# Nanobody substitutions against a Micrococcales S1 motif protein

A phenylalanine on a surface loop marks the binding site of this target, an S1 motif domain-containing protein from Micrococcales. The strands nearby carry a mixture of hydrophobic and charged side chains.

Target sequence: MDDQLLVVGDVITATVTRSLPFGVLVEYADVSGLAKGVDGAPGDKLSLRVLEFDSSQRRFSAELA

Starting nanobody: AVQLQASGGGFVQPGGSLRLSCAASGFSVSNYDMGWFRQAPGKEREFVSAITTLWGNTYYADSVKGRFTISRDNSKNTVYLQMNSLRAEDTATYYCAAIDYEGDSSETKYYWGQGTQVTVSS

This is the structural model for those sequences.
């Protein structure tokens, strides 16, 4: 059985890897994500709520928790 | 080779509408986050809109929210920008780009297309 690394609605602490004009890219447990509408610099830690997760592609979307 | 061709620009009066198209070759638009950017003479290139590969989430610069709509048609390998309620400050060369978040780099790579001119004037 495939286990999910993240569950929609979870609050996680993720690290910013890259700033974008529309948000930030983040990483949590080797899973890459996009946090919309959030400013941050690489290395910043953010408390995020998971909005969408795709376990096969190991990607998520999130917003500030 | 990755190529992007933006089209659909032109002259339009304030309050008018245009629809820009960005046709891709050498890659599938479904595999990359895609964006629209614009550059007026003497200014830096600025972000306009983006659409993501997963879930199709869309993003807009504050200056265009409510007026512009990005969309993607995978069957035509094309991204669109519907521009409504155009204003003089929207005058610029519009570029589409594929956005590459490769590796651990802190810098985003963009694969730029040729631009299309939009001119909003009386």
């Amino acid at each position: 059985m495939d286990d999910q690394l993240l569950v929609v609605g979870d609050v996680i602490t993720a690290t910013v890897t890259r700033s974008l004009p529309f948000g930030v890219l983040v990483e949590y447990a080797d899973v890459s994500g996009l946090a919309k509408g959030v400013d941050g610099a690489p290395g910043d830690k953010l408390s995020l709520r998971v909005l969408e997760f795709d376990s096969s592609q190991r990607r998520f979307s999130a917003e500030l928790a | 080779a990755v190529q992007l061709q933006a089209s659909g620009g032109g002259f339009v009066q304030p309050g008018g509408s245009l629809r820009l198209s960005c046709a891709a070759s050498g890659f599938s638009v479904s595999n990359y986050d895609m964006g629209w950017f614009r550059q007026a003479p003497g200014k830096e290139r600025e972000f306009v809109s983006a659409i993501t590969t997963l879930w199709g989430n869309t993003y807009y610069a504050d200056s265009v929210k409510g007026r512009f709509t990005i969309s993607r048609d995978n069957s035509k390998n094309t991204v669109y920008l519907q521009m409504n309620s155009l204003r003089a400050e929207d005058t610029a060369t519009y570029y589409c780009a594929a956005i590459d978040y490769e590796g651990d780099s802190s810098e985003t790579k963009y694969y730029w297309g040729q631009g299309t001119q939009v001119t909003v004037s009386s």

In the starting design, that phenylalanine, target Phe22, lies against binder Phe47, Ala50, Tyr59 and Ile99. Numbering runs sequentially along each chain and follows no antibody scheme. All structures and effects on binding here are computed, not measured, and reflect how a structure prediction model rates the interface.

## Step 1: Leu54→Ile

Binder Leu54, in CDR2, rests against target Gln57 and Arg59. Replacing it with isoleucine is predicted to be neutral, so the starting design stays.

Ile54 keeps those neighbors and adds target Asp54, while binder Glu107 gains a backbone hydrogen bond with target Arg18. The added contacts bring no clear advantage.

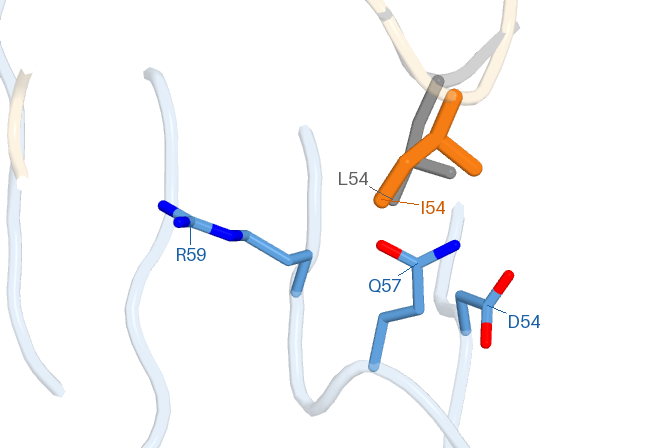
Leu54→Ile, with the old side chain in gray, the new one in orange, and target Asp54, Gln57 and Arg59 in blue. Each close-up shows one of several predicted models, with close polar atoms joined by dashes; some don't hold up in repeat predictions, and the text doesn't count them.

## Step 2: Tyr110→His

In CDR3, binder Tyr110 only grazes target Pro21. Histidine here is predicted to diminish binding, and tyrosine is retained.

The variant cannot be placed reliably on the target. So light a contact hardly explains the result, although the tyrosine may help support the CDR3 loop.

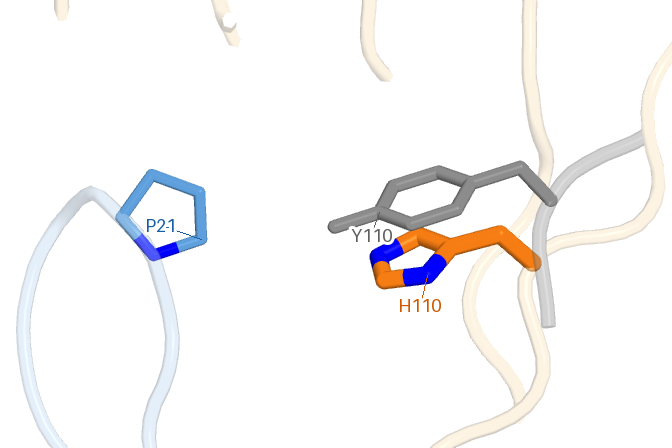
Tyr110→His, shown with target Pro21.

## Step 3: Leu54→Val

Binder Leu54, lying against target Gln57 and Arg59, is shortened to valine. The two designs are about level by the score, and leucine remains.

Val54 touches target Asp54 instead, and binder Trp55 loses contact with target Ser61. Together with the isoleucine result, this suggests that the position accepts aliphatic side chains of several shapes.

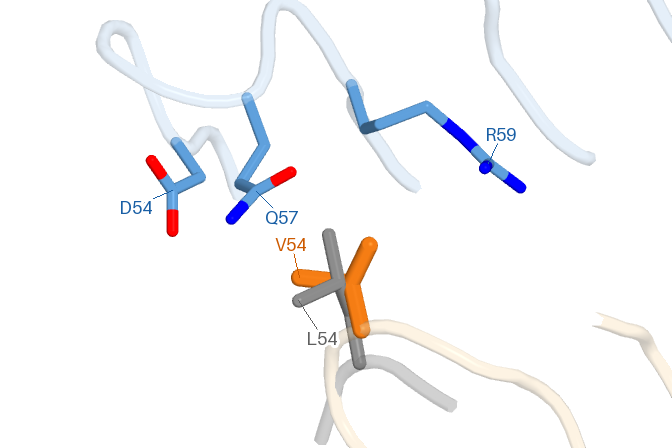
Leu54→Val, shown with target Asp54, Gln57 and Arg59.

## Step 4: Thr53→Arg

Binder Thr53, in CDR2, makes only marginal contact with target Arg59. The substitution to arginine is predicted to boost binding, and this variant becomes the best design so far.

Arg53 hydrogen-bonds to target Gln57, and binder Glu107 gains a backbone hydrogen bond with target Arg18. The latter also appears in step 1 without benefit, so reaching Gln57 is the likelier cause. It apparently outweighs the cost of placing a positive charge near target Arg59.

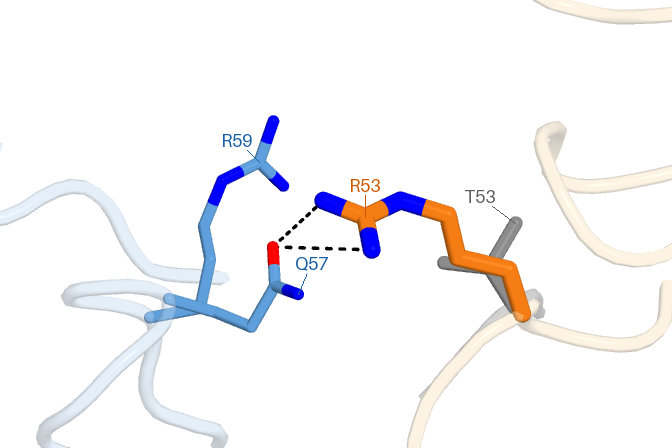
Thr53→Arg, shown with target Gln57 and Arg59.

## Step 5: Ser105→Ala

Binder Ser105, in CDR3, shares a backbone hydrogen bond with target Arg18. Alanine is neither favored nor disfavored by the calculation, so serine stays.

Ala105 makes the same bond, which suggests that the serine hydroxyl contributes little.

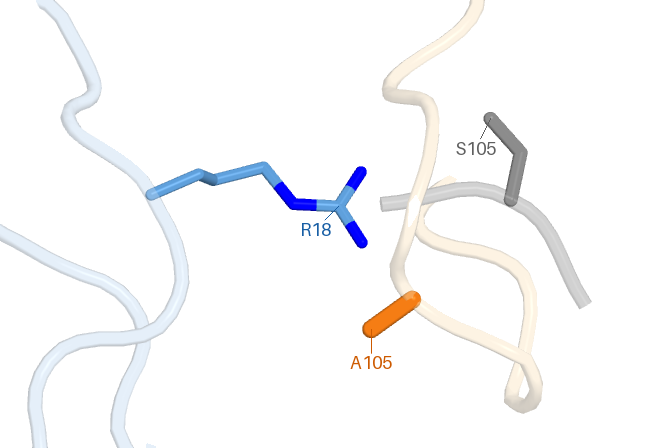
Ser105→Ala with target Arg18, the old binder superimposed on the new pose.

## Step 6: Thr108→Gln

Glutamine replaces binder Thr108, a CDR3 residue that brushes target Arg18 and Leu20. The variant is inferior by the score and is set aside.

No dependable arrangement of the complex emerges. A compact, branched threonine may fit this edge of the site better than a long, flexible amide, but there are no new contacts to confirm it.

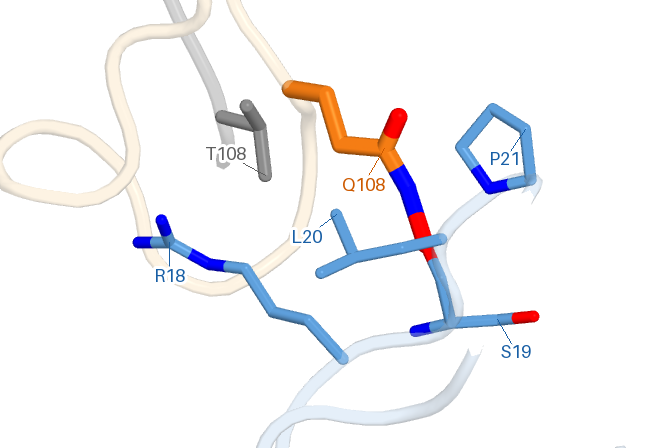
Thr108→Gln, shown with target Arg18, Ser19, Leu20 and Pro21.

## Step 7: Trp55→Arg

Binder Trp55, in CDR2, spreads across target Glu52, Phe53, Asp54, Arg59, Phe60 and Ser61. Arginine in its place is predicted to be strongly deleterious, so tryptophan is kept.

The position of the nanobody becomes uncertain. Arginine could in principle pair with the acidic residues of this patch, but it probably cannot replace the broad, rigid packing surface of the indole ring.

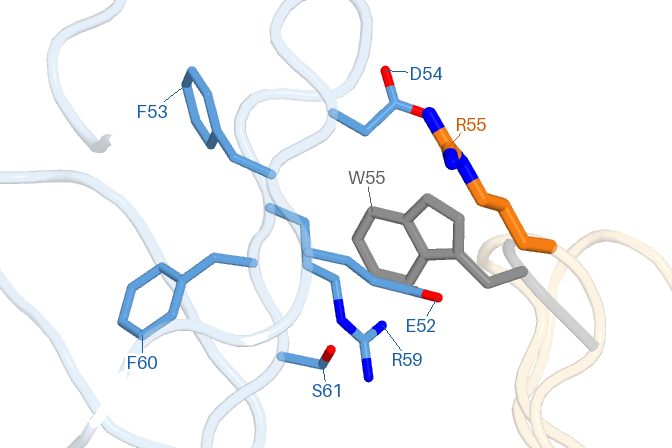
Trp55→Arg, shown with target Glu52, Phe53, Asp54, Arg59, Phe60 and Ser61.

## Step 8: Tyr59→Phe

Binder Tyr59, in CDR2, sits against target Phe22, Leu34 and Lys36, and phenylalanine removes only its hydroxyl. The calculation favors this substitution, which joins Arg53 in the best design so far.

Phe59 keeps the same partners, and binder Asn57 now also leans on target Lys36. An aromatic ring, a leucine and the hydrocarbon stem of a lysine make a largely nonpolar setting, which plausibly suits a ring with no hydroxyl to pull out of water.

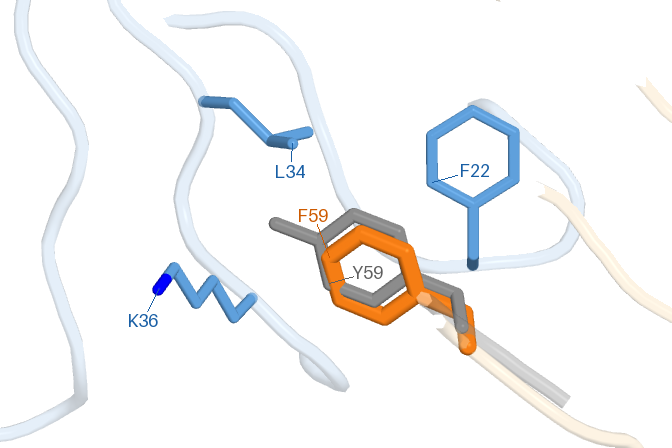
Tyr59→Phe, shown with target Phe22, Leu34 and Lys36.

## Step 9: Trp55→Asn

Asparagine replaces binder Trp55, whose ring covers target Glu52 to Asp54 and Arg59 to Ser61. This is predicted to diminish binding sharply, and the substitution is dropped.

As with arginine, the model finds no trustworthy placement. Neither a long charged side chain nor a small polar one stands in for tryptophan, which points to a need for its large aromatic face.

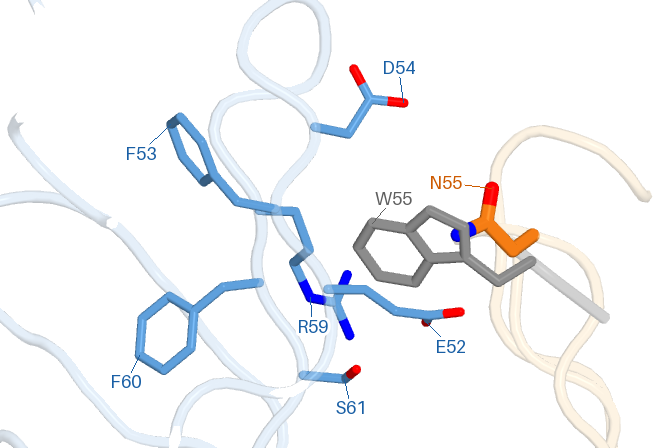
Trp55→Asn, shown with target Glu52, Phe53, Asp54, Arg59, Phe60 and Ser61.

## Step 10: Gly103→Glu

Binder Gly103, in CDR3, has no consistent contact with the target. Glutamate here is disfavored by the calculation, so glycine stays.

Glu103 finds no lasting partner either, leaving the result unexplained by contacts. The loop may depend on backbone angles that glycine adopts more easily.

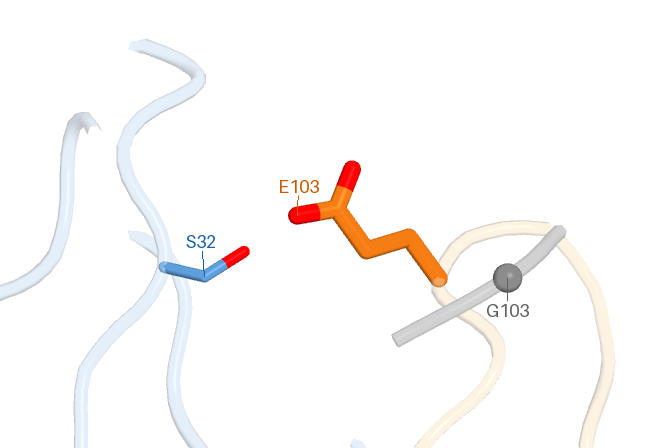
Gly103→Glu, shown with target Ser32.

## Step 11: Asn57→Gln

Binder Asn57, in CDR2, touches target Lys36 and hydrogen-bonds to target Glu52. Lengthening it to glutamine is predicted to be deleterious, and asparagine is retained.

Gln57 preserves those interactions and adds a hydrogen bond to target Ser61, so the contacts alone do not account for the decline. The extra methylene may bring strain or flexibility that costs more than the new bond returns.

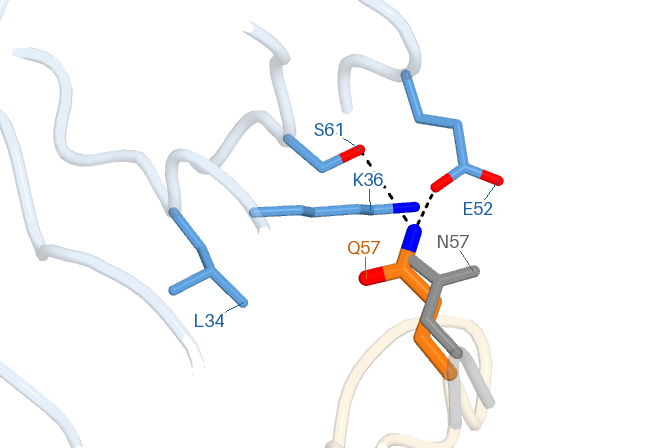
Asn57→Gln, shown with target Leu34, Lys36, Glu52 and Ser61.

## Step 12: Ser105→Ile

Binder Ser105, linked to target Arg18 by a backbone hydrogen bond, becomes a bulkier, nonpolar isoleucine. The change is predicted to be neutral and is not carried forward.

The bond persists with Ile105. Since serine, alanine and isoleucine perform alike, the main chain appears to do the work at this position.

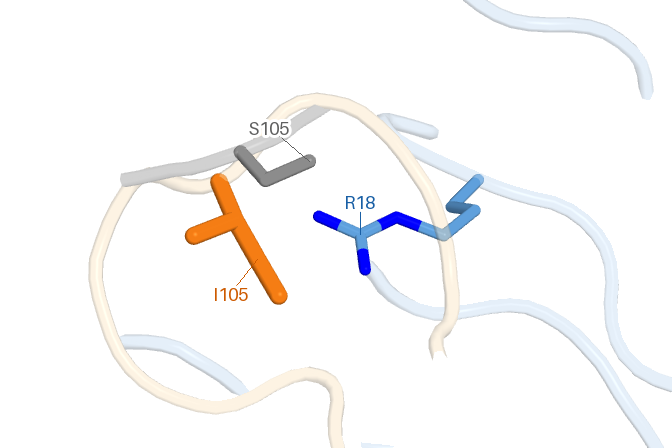
Ser105→Ile, shown with target Arg18.

## Step 13: Asp33→Ala

Binder Asp33, in CDR1, lies at the fringe of target Phe22. Alanine is predicted to boost binding greatly, and it enters the best design so far alongside Arg53 and Phe59.

Ala33 itself has no persistent target contact, but the interface shifts elsewhere. Binder Tyr101 takes over from Ile99 against target Phe22, binder Leu54 reaches target Asp54, and binder Asn57 hydrogen-bonds to target Lys36. A likely explanation is that a carboxylate is costly to bury beside Phe22, and removing it lets the surrounding loops settle more closely.

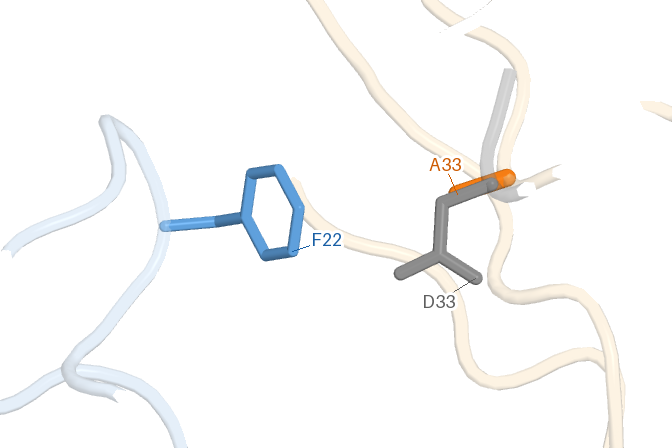
Asp33→Ala, shown with target Phe22.

## Step 14: Tyr101→Phe

Binder Tyr101, in CDR3, nestles against target Leu20, Phe22 and Leu25 and has a backbone hydrogen bond with target Arg18. The phenylalanine variant is inferior by the score, so tyrosine stays.

Phe101 keeps these contacts, but packing is lost between binder Leu54 and target Gln57, and between binder Glu102 and target Arg59. The hydroxyl may help position the loops indirectly. The contrast with step 8 shows how much the same chemical change depends on its surroundings.

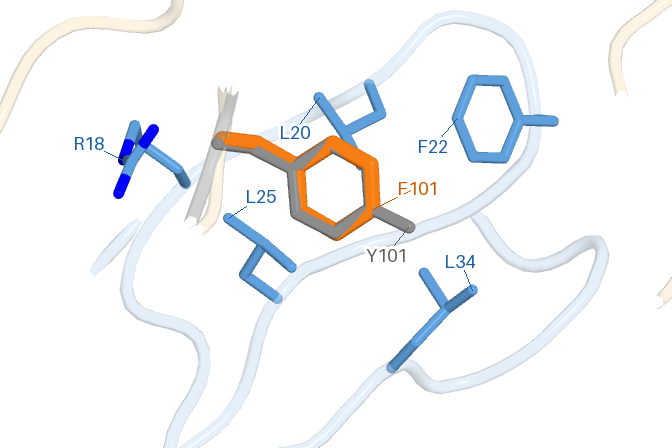
Tyr101→Phe, shown with target Arg18, Leu20, Phe22, Leu25 and Leu34.

## Step 15: Arg53→Leu

Binder Arg53 hydrogen-bonds to target Gln57 while sitting near the positive charge of target Arg59. The calculation heavily disfavors leucine here, and arginine is kept.

Leu53 has no stable partner on the target. Binder Leu54 also parts from target Asp54, and binder Glu102 loses its backbone hydrogen bond with target Arg59. Like threonine, leucine seems unable to supply the long polar reach to Gln57, and relieving any charge repulsion does not compensate.

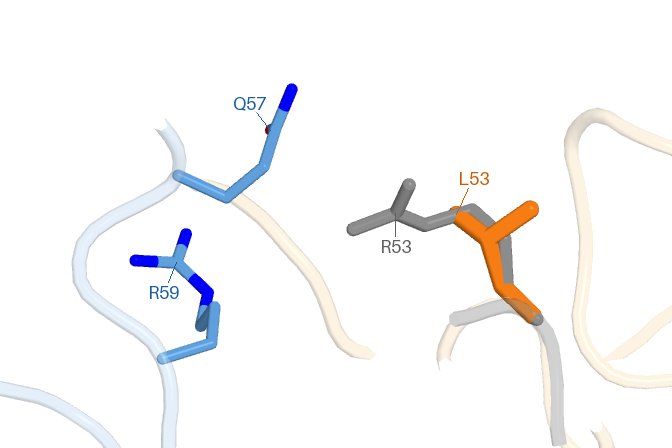
Arg53→Leu, shown with target Gln57 and Arg59.

## Step 16: Ser106→Thr

Binder Ser106, in CDR3, forms a backbone hydrogen bond with target Arg18. Threonine is predicted to leave binding about the same, so serine remains.

Thr106 only skims Arg18. The bond may be dispensable because other CDR3 residues also engage that arginine.

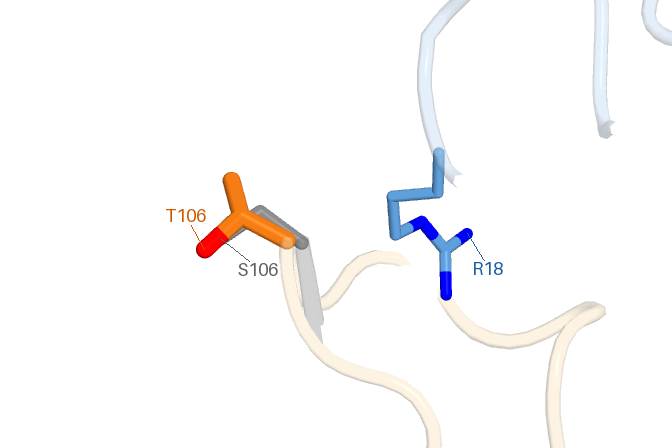
Ser106→Thr, shown with target Arg18.

## The overall best design

The design from step 13 ranks highest. It carries Asp33→Ala, Thr53→Arg and Tyr59→Phe, is far superior to the starting nanobody by the score, and has a confidently predicted interface.

Final sequence: AVQLQASGGGFVQPGGSLRLSCAASGFSVSNYAMGWFRQAPGKEREFVSAITRLWGNTFYADSVKGRFTISRDNSKNTVYLQMNSLRAEDTATYYCAAIDYEGDSSETKYYWGQGTQVTVSS

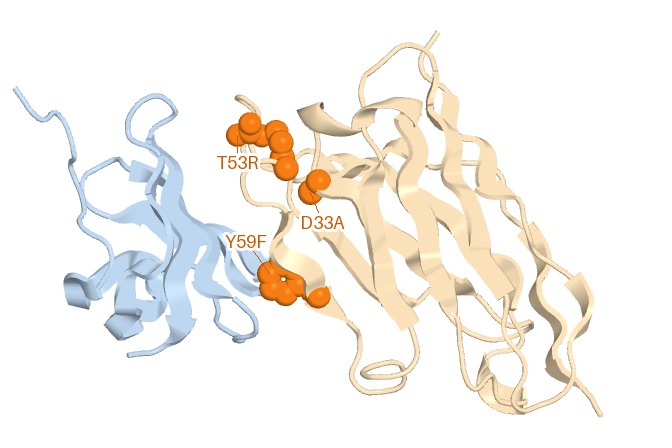
The whole final complex, with the target in pale blue, the binder in pale orange and the side chains that differ from the start as orange spheres.

## What this target wants from a binder

The predictions favor a nonpolar surround for target Pro21 and Phe22, supplied by binder framework residues Phe37 and Phe47 together with Ala50, Phe59 and Tyr101. Phenylalanine is preferred over tyrosine at binder position 59, and the reverse holds at 101. At position 33, a small, uncharged alanine is much preferred to aspartate.

In CDR2, they favor tryptophan at 55 to cover the strands bearing target Phe53 and Phe60, arginine at 53 to reach target Gln57, and the short amide of asparagine at 57 to bond with target Lys36 and Glu52. Binder position 54 accepts leucine, isoleucine or valine.

In the modelled complex, CDR3 holds target Arg18 mostly through backbone hydrogen bonds, and binder Glu102 forms a salt bridge with target Arg59. Binder positions 105 and 106 tolerate the substitutions tried, whereas Gly103, Thr108 and Tyr110 are each preferred to their tested replacement. Above all, the predictions argue against trading binder Trp55 for a polar or charged side chain, putting leucine at 53, or leaving an aspartate beside target Phe22.